A minibinder for a RimJ/RimL family N-acetyltransferase

A leucine in one of the target's loops lay against three aromatic side chains of the starting binder, in a site that also took in neighbouring strands and helices. The target was a RimJ/RimL family protein N-acetyltransferase from Bacteroidota, and the binder had 83 residues. All structures were modelled and all effects on binding were predicted from those models, not measured.

Target sequence: MKSQSILLRPLQISDAAEITVLLNNKNIWDHLRNYIPFPYTEKDAKDFINMIHKEDLLQNFVIEYNGKLSGVIGLTLQKDIYTNSAELGYWLGEPFWGKGIMTQAIKLMIEIGFSKLDLRRIYAGVFAFNIGSMKALEKNGFEKEGVFKHAVIKNEKVYDEHRFYKLNPRVV

Starting binder sequence: MKKETAEKILELLKEELPSLADSIEAEPYSENALLFLGRGEDGKLVLQIFVSKGKAMFYPPSEPYEKEEEEIIEKIEEILKKE

Predicted starting complex, target first:
């Protein structure tokens, strides 16, 4: 008895207001890169959406849970010697935590990355304290490939970064 | 993308996917890209086709139409080549 409750869809400008409501939350921001503003404004959301609309391929998606915007997930394509590799990034609104949503969203994003974006490899860097993210990655068959000691600073504290990866199972 | 080209693709999709003919819409994504979206009877999204730079791609959710994907992509891309 499993609901088909989660899908990934493109971001639209009309999503900016709800993204702002969800992402303007310190408990979420503490798990994210500093280049994401805090406090988060509707202008920041619109700027982000406009920036990703310049992409030639769909790489960033709204996570829709039971018809509601619950978060954002995406792949940042790497360049040069790292071509056909991408960094996975995501966030989920706090009301939607603990429901298995991110685990399923990562599964869907992997399918897009490997089948539509011609990726050989997807990886993610996770702060050492973000256990929920690590579990969601592991449930999707990601493996830890390294611990980058003292690699990141967040809220004036130094943390290790744990690096996870998954390889495309289709041999090219 | 020219409005005429988007209309041709939309009419193709309505012919090829008659169960979606009443719901399929073309939506601008960016200056150079369009989305074609189809919804089932319950209003849930069941077709996403992204068209950019002469290429068409099906994105999930599109599973009910997997058998039609290759042929539809070829026909869309033929329309795009005539531009």
């Amino acid at each position: 008895m499993k609901s088909q409750s989660i899908l990934l869809r493109p971001l639209q400008i009309s999503d900016a207001a709800e993204i702002t409501v969800l992402l303007n939350n310190k408990n979420i921001w503490d798990h994210l890169r500093n280049y994401i503003p805090f406090p988060y404004t509707e202008k920041d959301a619109k700027d982000f959406i406009n920036m990703i609309h310049k992409e030639d391929l769909l790489q960033n998606f709204v996570i829709e849970y039971n018809g509601k915007l619950s978060g954002v997930i995406g792949l940042t394509l790497q360049k040069d010697i790292y071509t056909n590799s991408a960094e996975l990034g995501y966030w989920l609104g706090e009301p939607f935590w603990g429901k298995g949503i991110m685990t399923q969203a990562i599964k869907l994003m992997i399918e897009i990355g490997f089948s539509k974006l011609d990726l050989r490899r997807i990886y993610a860097g996770v702060f050492a304290f973000n256990i929920g993210s690590m579990k969601a990655l592991e449930k999707n068959g990601f493996e830890k490939e390294g611990v980058f000691k003292h690699a990141v600073i967040k809220n004036e504290k130094v943390y290790d970064e744990h690096r996870f990866y998954k390889l495309n199972p289709r041999v090219v | 993308m020219k409005k005429e080209t988007a209309e041709k693709i939309l009419e193709l999709l309505k012919e090829e996917l008659p169960s979606l003919a009443d719901s399929i819409e073309a939506e601008p994504y960016s200056e150079n890209a369009l989305l074609f979206l189809g919804r089932g009877e319950d209003g849930k999204l069941v077709l996403q086709i992204f068209v950019s730079k002469g290429k068409a791609m099906f994105y999930p959710p599109s599973e009910p139409y997997e058998k039609e994907e290759e042929e539809i992509i070829e026909k869309i891309e033929e329309i795009l080549k005539k531009e």

Each trial edited the working design, meaning the best binder so far, and was compared with it.

Trial 1. K53Y replaced a binder loop lysine that packed against target D56 and formed a salt bridge with it. The edit was predicted to make binding far worse and was dropped. No reliable pose emerged. Tyrosine has no positive charge to offer an aspartate, so losing the ion pair was a plausible cause.

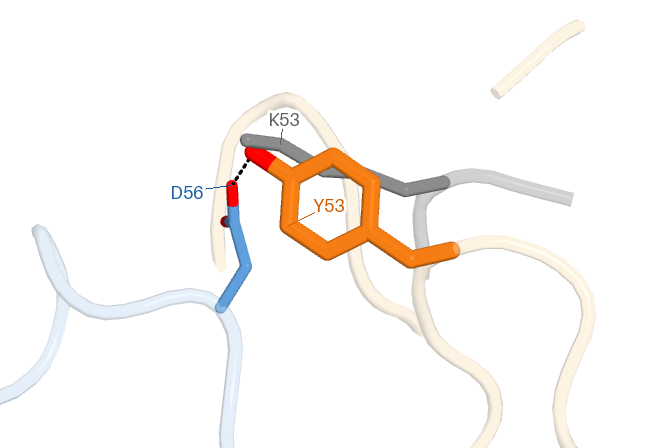
K53Y beside target D56, with the old side chain gray, the new one orange and target residues blue. Throughout, dashed lines are the polar contacts of just the one model drawn; the text goes by what most predictions agree on, which may be fewer bonds.

Trial 2. Y29I/L45K/Y59F changed three binder residues. Y29, on the first strand, touched target P10, H53 and L58, and its backbone hydrogen-bonded to H53. L45 had no steady contact, while loop residue Y59 packed against target L58, F61 and I112 and hydrogen-bonded to the L58 backbone. The variant was expected to bind far more weakly and was discarded. It could not be placed with confidence. Two interface tyrosines had changed at once, and no single edit could be blamed.

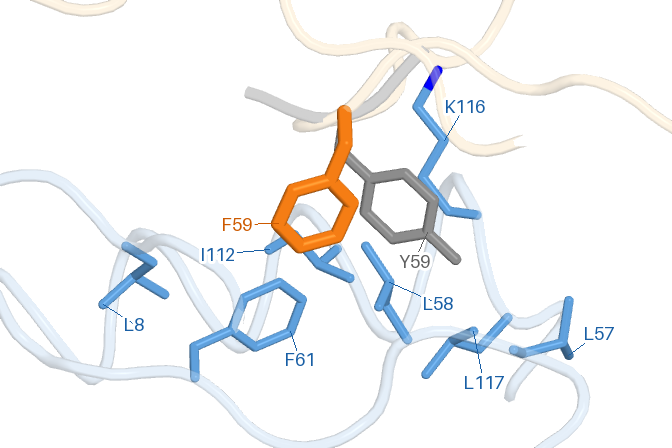
Y59F laid onto the earlier pose, near target L58, F61 and I112.

Trial 3. Y59I put a smaller, branched side chain in place of the tyrosine contacting target L58, F61 and I112. In the prediction it outperformed the working design and was carried forward. I59 packed against target P10, L58 and F61. Binder Q48, M57 and P60 gained contacts with target R9, L58 and E111 respectively, while binder F50 left target L57 and binder F58 lost its backbone hydrogen bond to target K116. Isoleucine probably fitted this nonpolar patch well enough to outweigh the lost hydrogen bonds.

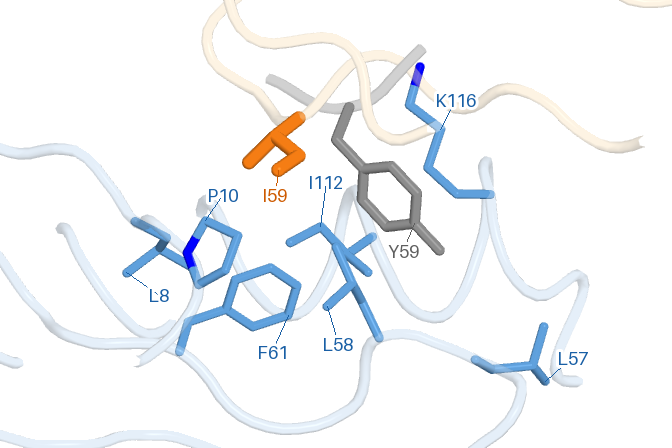
Y59I among target P10, L58, F61 and I112.

Trial 4. P60E altered a binder loop proline resting on target helix residues E111, I112 and K116. Modelled binding was reduced, so the proline stayed. The glutamate lost that packing and lay close to target E111, where the two negative charges probably repelled each other.

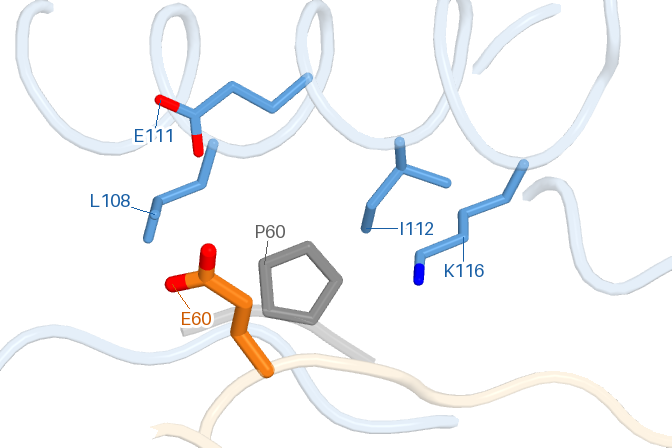
P60E beside target E111, I112 and K116.

Trial 5. P61M replaced the next binder proline, which only grazed target L108. The predicted effect was favorable, and the edit joined the working design. M61 packed against target L7, and binder S62 gained a hydrogen bond to the backbone of target I6. The longer, flexible side chain apparently reached a nonpolar surface on the target strand that proline could not.

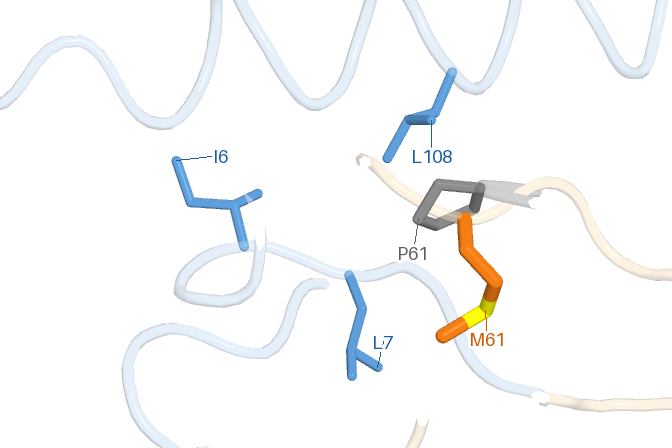
P61M with target I6, L7 and L108.

Trial 6. Y65F removed the hydroxyl from a binder loop tyrosine with no steady target contact. The variant was predicted to bind about the same and was not kept. F65 also made no lasting contact, which likely explained the indifference.

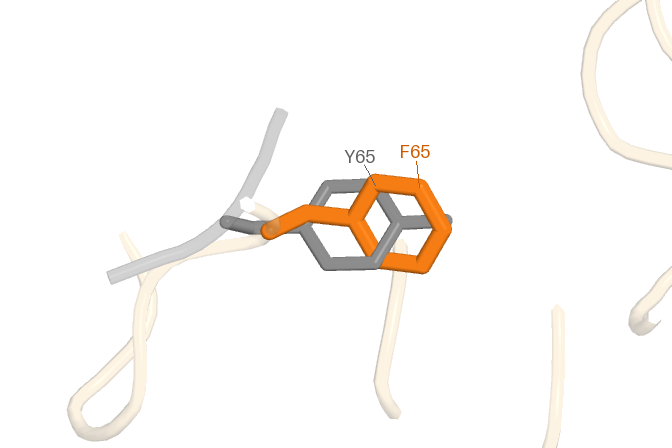
Y65F, with no target residue close enough to be drawn.

Trial 7. K44I/V46R/F50V changed two binder residues without steady contacts, along with strand residue F50, which packed against target L58. Binding was expected to be weaker, and the set was dropped. I44 and R46 stayed clear of the target, and V50 still touched L58. However, binder Y29 lost its backbone hydrogen bond to target H53, binder I59 left target L58, and binder M61 left target L7. The smaller valine may have loosened the fit, but its effect was not isolated.

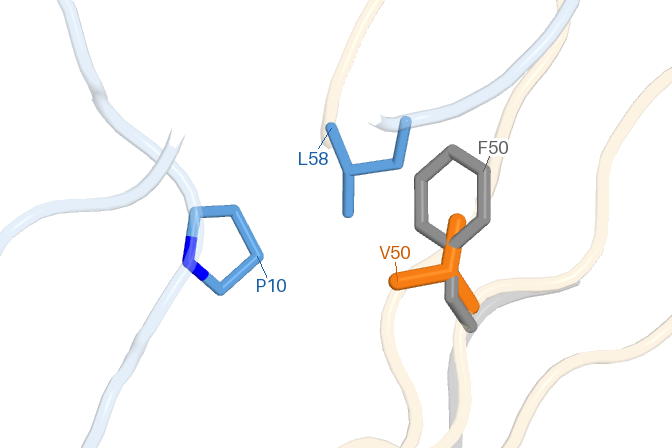
F50V near target P10 and L58.

Trial 8. P60A put alanine in place of the binder proline on target E111, I112 and K116. Assessed in the model, it fell far below the working design and was discarded. A60 scarcely reached I112, and the contacts of binder M61 and S62 with target L7 and I6 disappeared. Since alanine is uncharged, repulsion could not explain both substitutions here. The proline ring probably supplied packing and held the loop in shape.

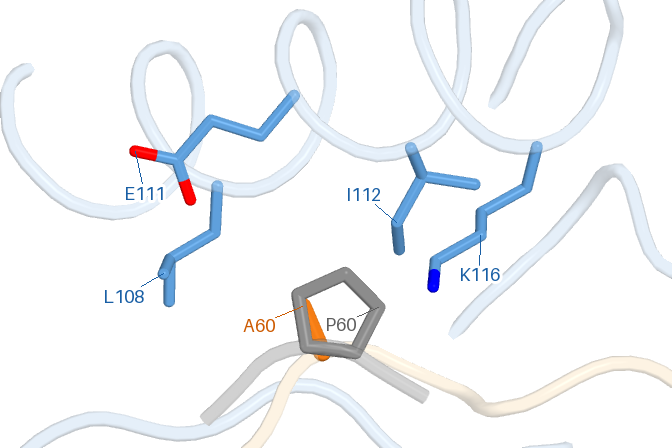
P60A beside target E111, I112 and K116.

Trial 9. Y29W/Q48L/E63K changed the binder tyrosine on target P10, H53 and L58, the strand glutamine that hydrogen-bonded to the target L8 backbone and packed on R9, and a loop glutamate with no steady contact. Predicted binding was greatly reduced, and none of the edits was kept. The binder took a different pose. W29 hydrogen-bonded to the target L8 backbone and touched F61, I112 and K116, L48 lay against target P10, L57 and L58, and K63 remained free. Added bulk or the lost glutamine could have displaced the binder.

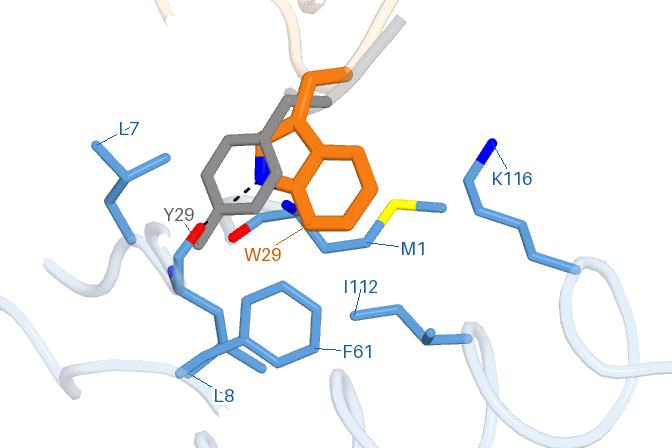
Y29W near target L8, F61, I112 and K116, with the old binder laid onto the new pose.

Trial 10. Q48Y changed only the binder glutamine at target L8 and R9. Its computed effect was unfavorable, so the glutamine stayed. Y48 packed against target R9, P10, L58 and F61 but lacked the hydrogen bond, and the pose shifted. Binder F50 and M57 gained contacts with target L57, and M57 also reached L117 but left K116. Binder Y29 and I59 both lost target P10. The extra packing apparently did not repay the lost hydrogen bond and the disturbed neighbours.

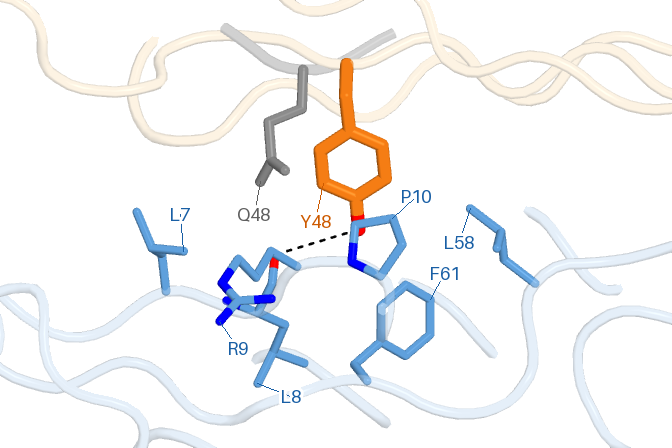
Q48Y among target L8, R9, P10, L58 and F61.

Trial 11. E27Q neutralized a glutamate on the binder's first strand that then had no steady target contact. It was predicted to bind much as before and was not adopted. Q27 only brushed target Q12, probably too lightly to matter.

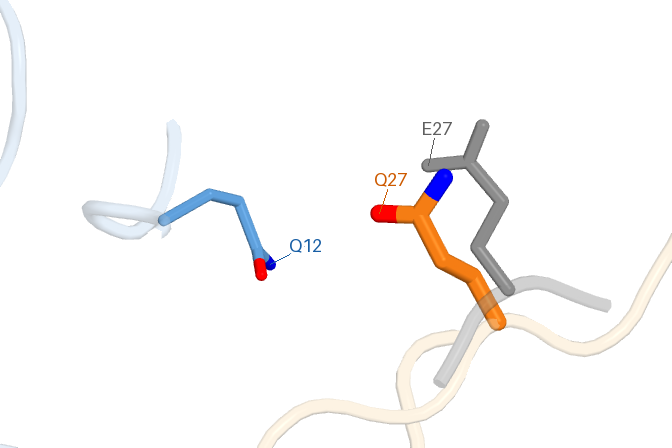
E27Q near target Q12.

Trial 12. A21K/G40D/S52N changed two binder loop residues and one strand residue, none in steady contact with the target. The variant was expected to bind more tightly, and all three edits were carried forward. K21 and D40 made no lasting contact, whereas N52 hydrogen-bonded to the backbone of target D56. Asparagine's longer reach offered a plausible explanation, although the edits were never tested separately.

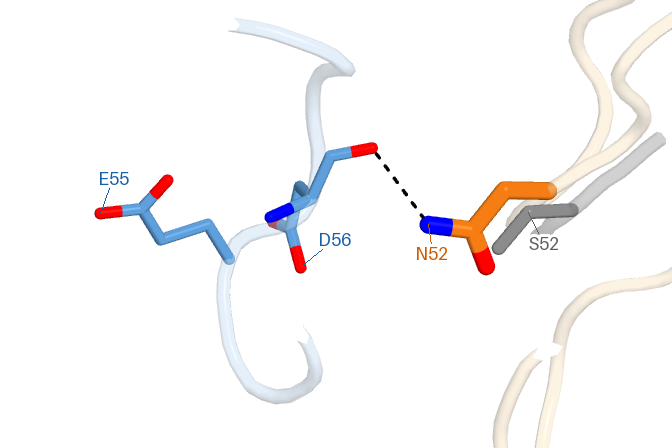
S52N beside target E55 and D56.

Trial 13. Y29F removed the hydroxyl from the binder tyrosine that packed against target P10, H53 and L58 and made a backbone hydrogen bond to H53. It underperformed the working design in the prediction and was dropped. F29 kept that packing and added target Q12, but the backbone hydrogen bond disappeared, as did one that binder E27 had by then formed with Q12. The strand may have moved slightly, though the contacts did not explain why the hydroxyl mattered.

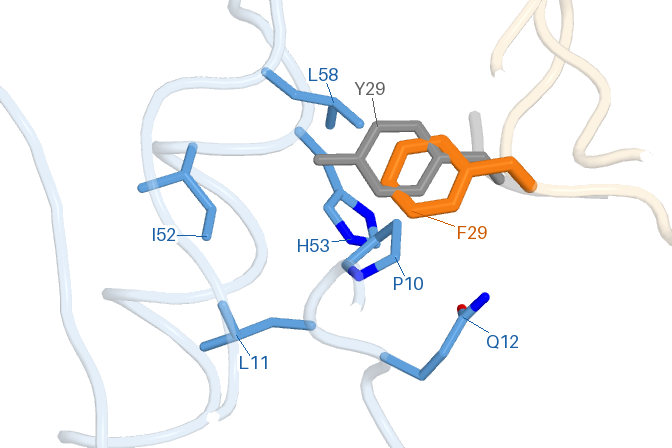
Y29F among target P10, Q12, H53 and L58.

Trial 14. Q48E/I59P/S62G changed the binder glutamine at target L8 and R9, the isoleucine on target P10, L58 and F61, and the serine bonded to the target I6 backbone. Computed binding was greatly reduced, and the set was discarded. No dependable pose was found. Glutamate and glycine lack side-chain hydrogen-bond donors, and proline restricts the backbone, so any of the three might have contributed.

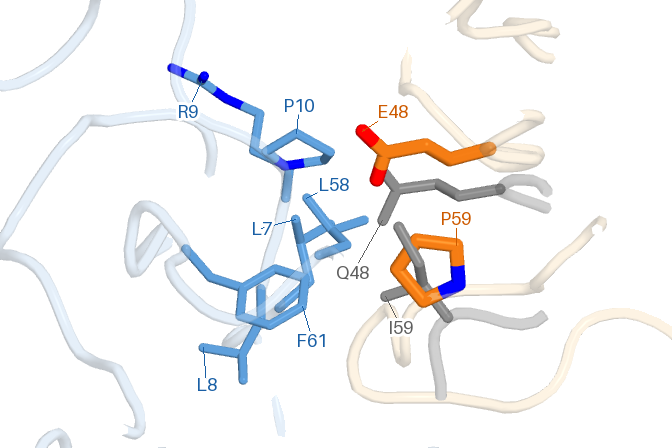
I59P and Q48E near target L8, R9, P10, L58 and F61.

Trial 15. F58Q made a binder strand residue polar where the phenylalanine only lightly touched target K116. The predicted effect was strongly unfavorable, so F58 stayed. The model gave no trustworthy pose. So slight a contact did not explain the loss, and the ring may instead have supported the binder's own fold.

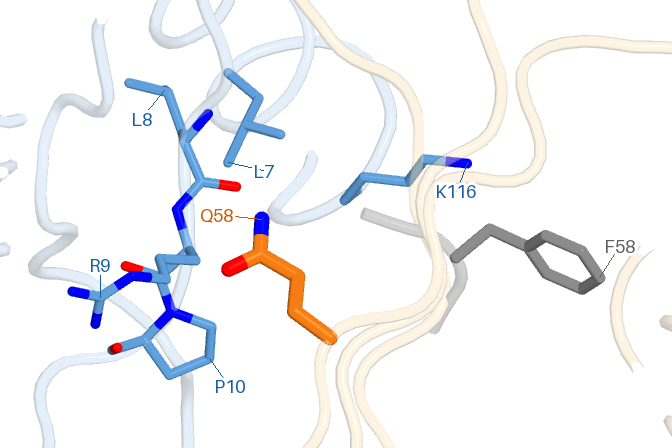
F58Q laid onto the earlier pose, near target L7, L8, R9, P10 and K116.

The best design overall came from trial 12 and carried A21K/G40D/S52N/Y59I/P61M. It was predicted to bind far better than the starting binder, with a confidently modelled interface.

Final binder sequence: MKKETAEKILELLKEELPSLKDSIEAEPYSENALLFLGRDEDGKLVLQIFVNKGKAMFIPMSEPYEKEEEEIIEKIEEILKKE

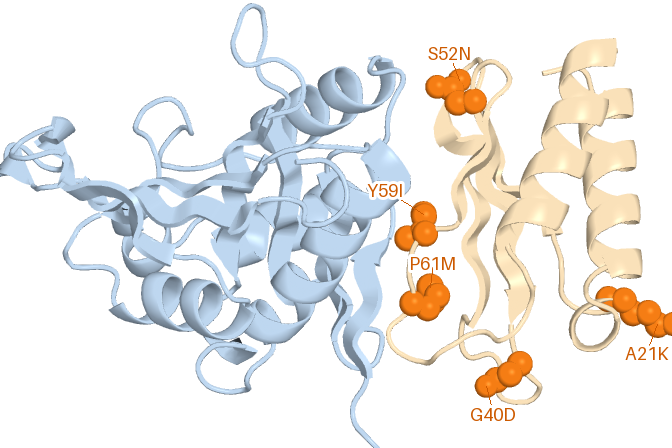
The final complex, with the target pale blue, the binder pale orange and side chains that differ from the start as orange spheres.

The predictions favored close nonpolar packing around target P10, L58 and F61, supplied by binder Y29, L35, F50, M57 and I59. Isoleucine was preferred to tyrosine at binder position 59, and tyrosine to phenylalanine at 29. In the binder loop, proline at 60 suited the target helix at E111, I112 and K116, and methionine at 61 reached target L7.

Around that patch, the models favored polar partners for exposed target backbone: binder Q48 for L8, S62 for I6 and, less certainly, N52 for D56. Binder K53 supplied a positive charge for target D56, while binder E69 paired with target K116 but was never varied. The predictions argued against an acid or an alanine at binder position 60, tyrosine at 48 or 53, and replacing F58 with glutamine on the strength of its slight target contact.